Biochemist: This site mixes aromatic and aliphatic side chains with charged groups and exposed backbone. How does a binder cover the oily parts without stranding polar groups away from water? The target is a BTB domain-containing protein from commelinids, and the binder is a 64-residue helical minibinder.

Target sequence: MAGTEGSTTEGAEKDLEFSRGGEGPSFEFAFNSQNFSDRLLRIEVVAGEDFAGRFLPDSARHCKEKVLRVKTIHINSAILAVRSPFFLKLFSNGMKESDQTHPTLRIADSDENALMELLNFIYSGKLTTAEPSLLLDILMAADKFEVVSCMRHCCQLLTSLPWTTESALLCLDHPCTMSMAAEVQLLISAAKDFLVNKYKDYNNLRKEVTNISLAGIKAILSSTDIHVECEDYLFLLLLNWARVRYPDLEERREILNSHLLPLLRFSHMTYKTLQEILACTANDIDHEQVTKCINGVLLCKAYPAHKPGALAACAPSCQQFAERDYKYRHLKVVAFDQPCPQVRASFLGQDVARPIRGSLTVLASCYISIWS

Starting binder: MSKEEKEFIKKYMPEFKKVFKEMGKELKKKGKTPFQATPKEIFEMLKKRKVNSLKFFLFVRLLS

Computed backbone of the complex, before any changes:
Amino acid sequence: MAGTEGSTTEGAEKDLEFSRGGEGPSFEFAFNSQNFSDRLLRIEVVAGEDFAGRFLPDSARHCKEKVLRVKTIHINSAILAVRSPFFLKLFSNGMKESDQTHPTLRIADSDENALMELLNFIYSGKLTTAEPSLLLDILMAADKFEVVSCMRHCCQLLTSLPWTTESALLCLDHPCTMSMAAEVQLLISAAKDFLVNKYKDYNNLRKEVTNISLAGIKAILSSTDIHVECEDYLFLLLLNWARVRYPDLEERREILNSHLLPLLRFSHMTYKTLQEILACTANDIDHEQVTKCINGVLLCKAYPAHKPGALAACAPSCQQFAERDYKYRHLKVVAFDQPCPQVRASFLGQDVARPIRGSLTVLASCYISIWS
Amino acid sequence: MSKEEKEFIKKYMPEFKKVFKEMGKELKKKGKTPFQATPKEIFEMLKKRKVNSLKFFLFVRLLS
Repeated sequence: MAGTEGSTTEGAEKDLEFSRGGEGPSFEFAFNSQNFSDRLLRIEVVAGEDFAGRFLPDSARHCKEKVLRVKTIHINSAILAVRSPFFLKLFSNGMKESDQTHPTLRIADSDENALMELLNFIYSGKLTTAEPSLLLDILMAADKFEVVSCMRHCCQLLTSLPWTTESALLCLDHPCTMSMAAEVQLLISAAKDFLVNKYKDYNNLRKEVTNISLAGIKAILSSTDIHVECEDYLFLLLLNWARVRYPDLEERREILNSHLLPLLRFSHMTYKTLQEILACTANDIDHEQVTKCINGVLLCKAYPAHKPGALAACAPSCQQFAERDYKYRHLKVVAFDQPCPQVRASFLGQDVARPIRGSLTVLASCYISIWS
Repeated sequence: MSKEEKEFIKKYMPEFKKVFKEMGKELKKKGKTPFQATPKEIFEMLKKRKVNSLKFFLFVRLLS
């Protein structure tokens, strides 16, 4: 029976307000201490996937069952179990009489630093790093070992650090984007917002585009905030970007036609550019898909919005995106009488924050109640 | 509370009730209430009495 969690007045949400070295007592005195430990954690480093699901660059996939090395750490099973449901299950299998004295974990070589930081956090409530790359690795370890307070701390640290293009791309390119955890989704949203704000000026985007990953480009182009004179510039930007970053034709075709071209607002391109695209013989563009989209756009422009539903019926291939900020009207852009209707289609992951489990201070309080 | 949890409490109640009393007496000799005990002091008292820390924690958790 979890008797006191409710009495702490939404304690899990207060834990989000109290960062940053953790809440509750420190057990730092007991970390890797034979005197305060009751088990020896055996860590087998193997070839294979890391906590994020990435394969090691130099590992042979067929050798992932081979132990490359072994590390042992003195641990206190109560301290780990209090702060990690994963370790509680590992040590006790519930309430059953199990006396495993040397539980074993298997990790990839790249996970060792993250696991050691996670274990230190469980004891002390502190991390010894603020480096974004390592914080993301620790985040994945915390997810795997169910240490919610560490996940929150990593996300809060990452969000509180000054954003750079590099740190935002690290987050967006990280497998953590697949997490359903609310804290991770907020982090991803913050990284996207930073890139959108920094690169809403087309000149800034054009200058740095070769350094921006696919996930970054998708985040920027999904935004309505880009300040460009017409969509023509974005089409050319994407073609050049894809041709530089994806020299393999089959991969480039998939990236361009499935992930990038659908983000463009063809209805805001000049007629000259639409004609050039229709006449294009490039082998990396899906001409059937693009021709269908452009014809839909041209048909919608031929039937003004005076007809109810005409835009929706005449442009089934037209992407349902809101207009961008086309503040520069200095180019000879053919005036479109009726732009495509604005449609927002944006969804974020679910919020699944859970409260932190008891601490030694809670144990002391329960101890008193028994004596009273 | 499950059947397994009830059996666990029944099994360990005599031992841990005694442990609580002994720890309380030790703290009183130092002029401290249980709330004034540091985490290190609590673990030292558990170690001195050779108490299984995981089972003690689980017991306290079930009673709280």

Structural biologist: Every structure and outcome here comes from computation, with no measurement behind it. Each step is compared with the running best, initially that starting design.

Biochemist: Take binder Lys11 to Leu, in helix 1.

Structural biologist: Lys11 forms a salt bridge with target Glu97. The change is predicted to be damaging. The variant has no reliable pose, but leucine cannot pair with a carboxylate, which probably explains the loss.

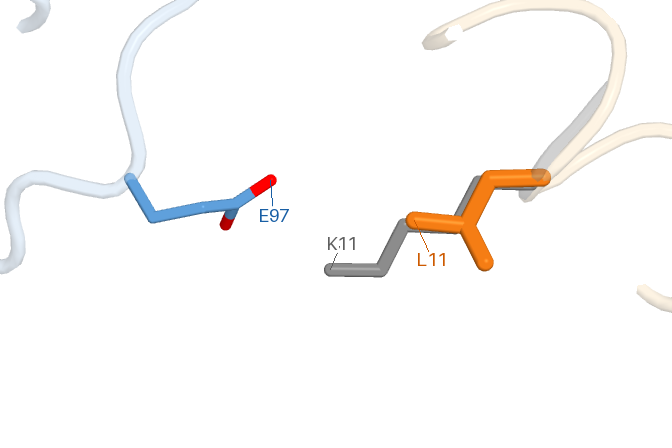
Binder Lys11 to Leu near target Glu97, with the old side chain gray, the new one orange and target residues blue. These views use one predicted model apiece and draw its polar contacts as dashes; the text follows the consensus of the predictions, so the two can differ.

Biochemist: What about Leu54 to Lys, in helix 3?

Structural biologist: Leu54 rests against target Ser77. With lysine, the design is expected to be a much weaker binder. Its placement is uncertain; burying a charge near target Leu88 and Phe91 may be too costly.

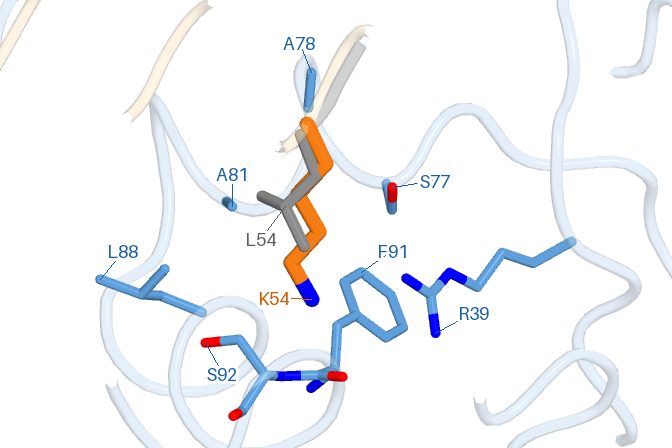
Binder Leu54 to Lys, with target Arg39, Ser77, Leu88 and Phe91.

Biochemist: And Leu58 to Met, a turn further along?

Structural biologist: Leu58 only grazes target Leu88 and Met95. Methionine is predicted to be advantageous, and this variant becomes the running best. Met58 packs against target Asn93, although binder Phe43 loses contact with target Phe29. The longer, unbranched chain may fit this loop more easily.

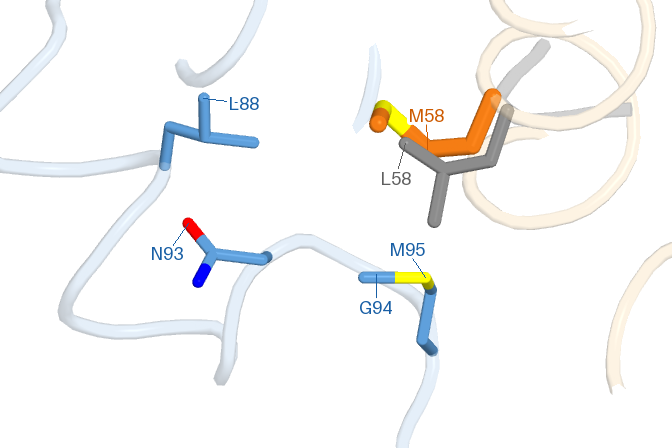
Binder Leu58 to Met, with target Leu88, Asn93, Gly94 and Met95.

Biochemist: How does Ser53 to Phe fare?

Structural biologist: Ser53, also in helix 3, brushes target Ala78. The change is predicted to be severely damaging. No dependable pose emerges, so I can only suggest that the ring lacks room in this version of the binder.

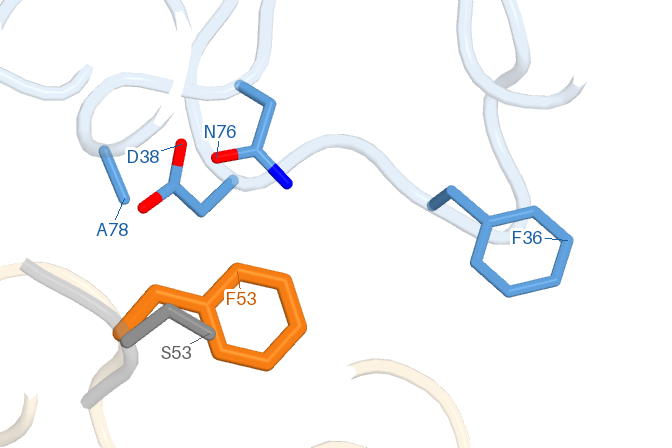
Binder Ser53 to Phe, with target Phe36, Asp38, Asn76 and Ala78.

Biochemist: Suppose Glu5 to Asp and Lys40 to Gly come together.

Structural biologist: Glu5, in helix 1, touches target Met95, while Lys40, in helix 2, lies against target Phe29 and Phe36. Together the changes are expected to give a far weaker binder, and the pose is unresolved. Glycine removes the chain covering those rings and may loosen the helix, but this step cannot apportion the blame.

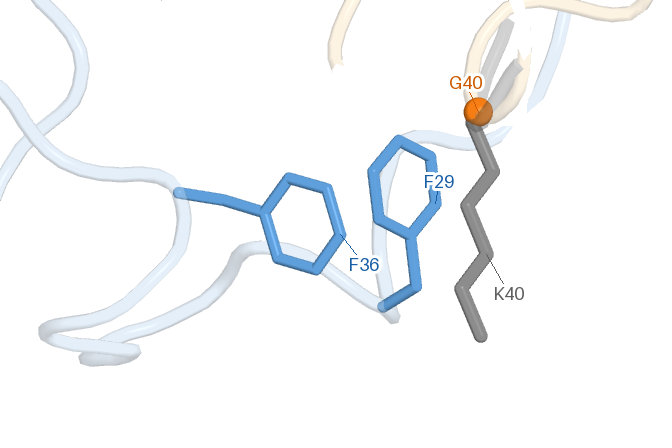
Binder Lys40 to Gly, with target Phe29 and Phe36.

Biochemist: What happens with Leu27 to Arg?

Structural biologist: Leu27, in helix 1, makes glancing contact with target Tyr367. The prediction is that arginine is damaging. It finds no steady partner on the target, and the pose shifts, although binder Phe43 regains target Phe29. The leucine may help hold the binder's own helices in place.

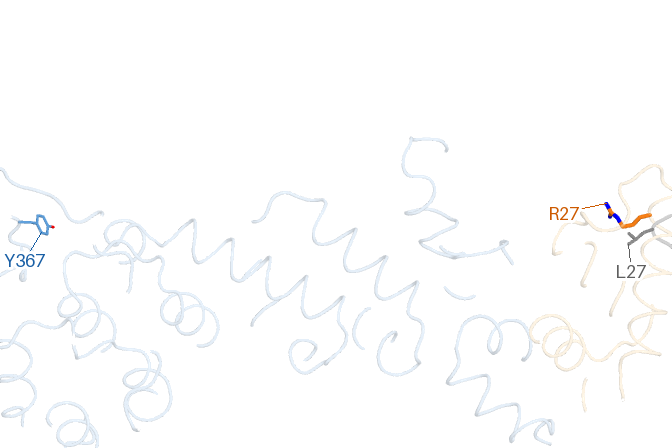
Binder Leu27 to Arg, with target Tyr367.

Biochemist: Then Phe43 to Pro, in helix 2?

Structural biologist: Phe43 nestles among target Phe27, Phe36 and Ile79. A much weaker binder is expected, with no trustworthy pose. Proline removes a large hydrophobic ring and the amide hydrogen a helix uses, and either loss could matter.

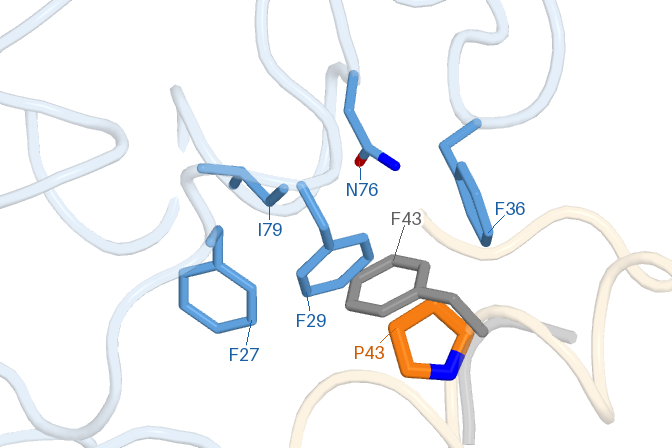
Binder Phe43 to Pro, with target Phe27, Phe29, Phe36 and Ile79.

Biochemist: Consider Lys40 to Glu on its own.

Structural biologist: Lys40 still lies across target Phe29 and Phe36. This change is predicted to be highly damaging, and the binder cannot be placed reliably. Lysine offers aromatic rings a long hydrocarbon stem and a positive tip. Glutamate and glycine both lack that combination, which could explain both results here.

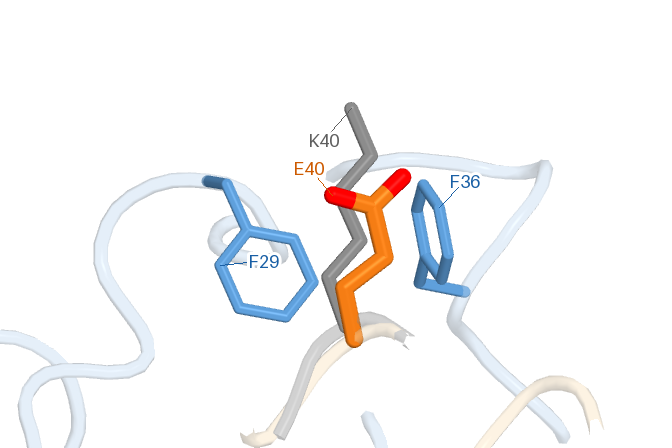
Binder Lys40 to Glu, with target Phe29 and Phe36.

Biochemist: What does Phe57 to Ala do?

Structural biologist: In the running best, this helix 3 ring leans on target Ala78. The alanine variant is expected to be a stronger binder and takes over as the running best. Ala57 packs against target Trp371, and binder Phe43 recovers target Phe29. A small side chain plausibly lets the bulky tryptophan approach the helix.

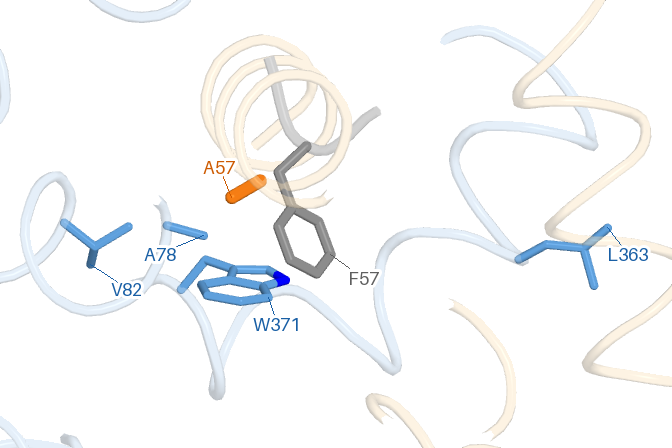
Binder Phe57 to Ala, with target Ala78, Val82, Leu363 and Trp371.

Biochemist: How about Lys17 to Glu, in helix 1?

Structural biologist: Lys17 lies against target Leu360. Reversing the charge is predicted to be damaging. Glu17 keeps no stable contact with the target, and binder Met58 loses target Leu88 and Gly94. Perhaps the shorter chain cannot reach, and the effect spreads across the interface.

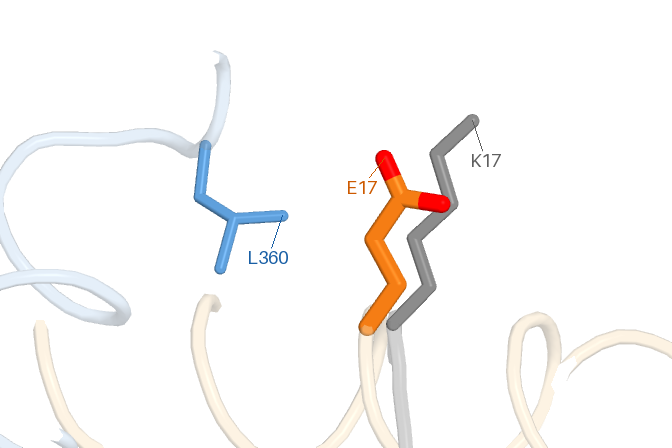
Binder Lys17 to Glu, with target Leu360.

Biochemist: And Val60 to Ile, in helix 3?

Structural biologist: Val60 sits against target Ile368 and Trp371. Isoleucine is expected to make a weaker binder. It touches the same two residues, while a hydrogen bond from binder Tyr12 to target Glu97 disappears. The extra carbon may nudge the binder, but the local contacts offer no clear explanation.

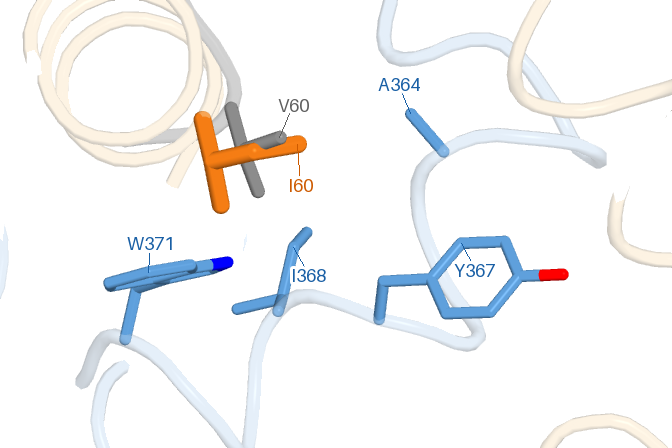
Binder Val60 to Ile, with target Tyr367, Ile368 and Trp371.

Biochemist: What if Leu54 goes to Val?

Structural biologist: Leu54 now contacts target Ser77, Phe91 and Gly94. Valine is predicted to be very damaging and leaves the pose undetermined. It is hydrophobic, but shorter and less suited to a helix. Taken with the lysine result, this suggests the pocket needs leucine's shape as well as its nonpolar character.

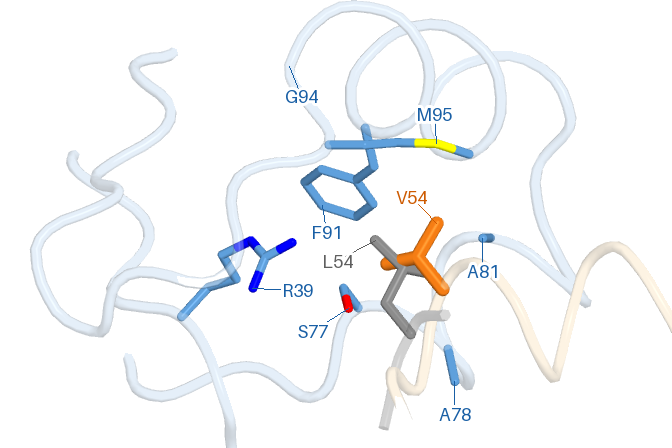
Binder Leu54 to Val, with target Ser77, Ala81, Phe91 and Gly94.

Biochemist: Take Leu63 to Arg, near the end of helix 3.

Structural biologist: Leu63 lightly touches target Arg357, Thr361 and Ala364. The variant is expected to be a far weaker binder, with no convincing pose. Repulsion from target Arg357 is possible, as is lost hydrophobic packing. Light contact evidently does not make a position free to vary.

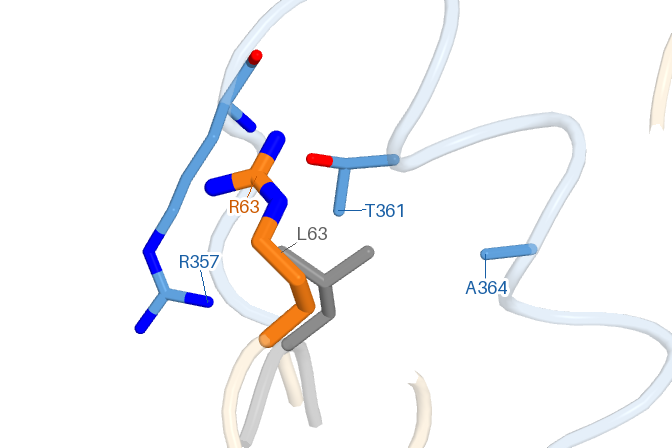
Binder Leu63 to Arg, with target Arg357, Thr361 and Ala364.

Biochemist: How do Glu44 to Leu and Ser53 to Phe fare together?

Structural biologist: Glu44, in helix 2, rests on target Phe36, and Ser53 now hydrogen-bonds to target Asp38. The pair is predicted to be advantageous and gives a new running best. Leu44 stays on target Phe36, and Phe53 packs against target Asp38 and Asn76.

The pose shifts. Binder Pro34 gains a backbone hydrogen bond to target Ser365, and binder Phe43 reaches target Asn76 but leaves Phe29. Binder Glu5 loses target Met95, and the bond from binder Tyr12 to target Glu97 goes.

Leucine may suit the aromatic surface better than glutamate, but neither change can take the credit alone. Since Phe53 was predicted to be damaging earlier, it may depend on Leu44, on the room left by Ala57, or on both.

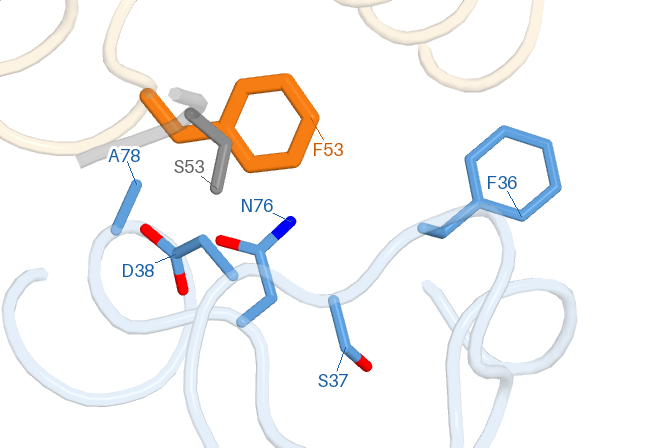
Binder Ser53 to Phe, with target Phe36, Asp38, Asn76 and Ala78.

Biochemist: Which design is best overall?

Structural biologist: That one, carrying Glu44 to Leu, Ser53 to Phe, Phe57 to Ala and Leu58 to Met. It is expected to be a much stronger binder than the start, and its interface is confidently predicted.

Final binder: MSKEEKEFIKKYMPEFKKVFKEMGKELKKKGKTPFQATPKEIFLMLKKRKVNFLKFAMFVRLLS

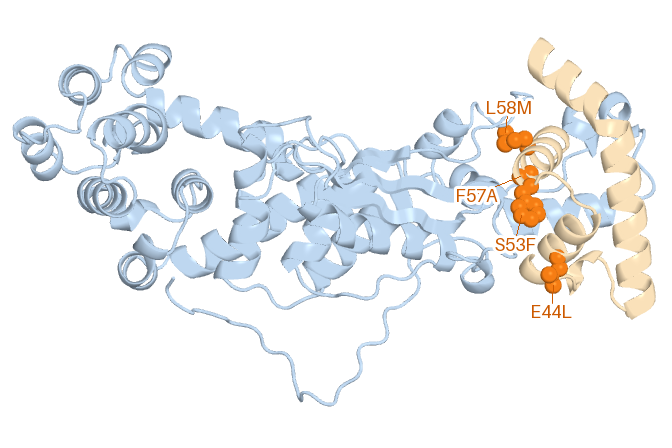
The final complex, with the target pale blue, the binder pale orange and the changed side chains as orange spheres.

Biochemist: So what does this target want from a binder?

Structural biologist: The predictions favor covering the target's aromatic patch of Phe27, Phe29 and Phe36 with binder Pro39, Lys40, Phe43 and Leu44. On helix 3, they favor leucine at 54 against target Phe91, with small Ala57 and flexible Met58 beside target Trp371. Binder Val60 and Leu63 supply aliphatic contacts around target Leu363. Phe53 is favored only alongside the other retained changes.

On helix 1, they favor lysines at 11 and 17, which in the final model form a salt bridge with target Glu97 and a hydrogen bond to the backbone of target Pro355.

They argue against positive charges replacing binder leucines 27, 54 or 63, glutamate at 17 or 40, and proline at 43. Even valine at 54 or isoleucine at 60 is disfavored, so hydrophobic side chains also need to match the space available.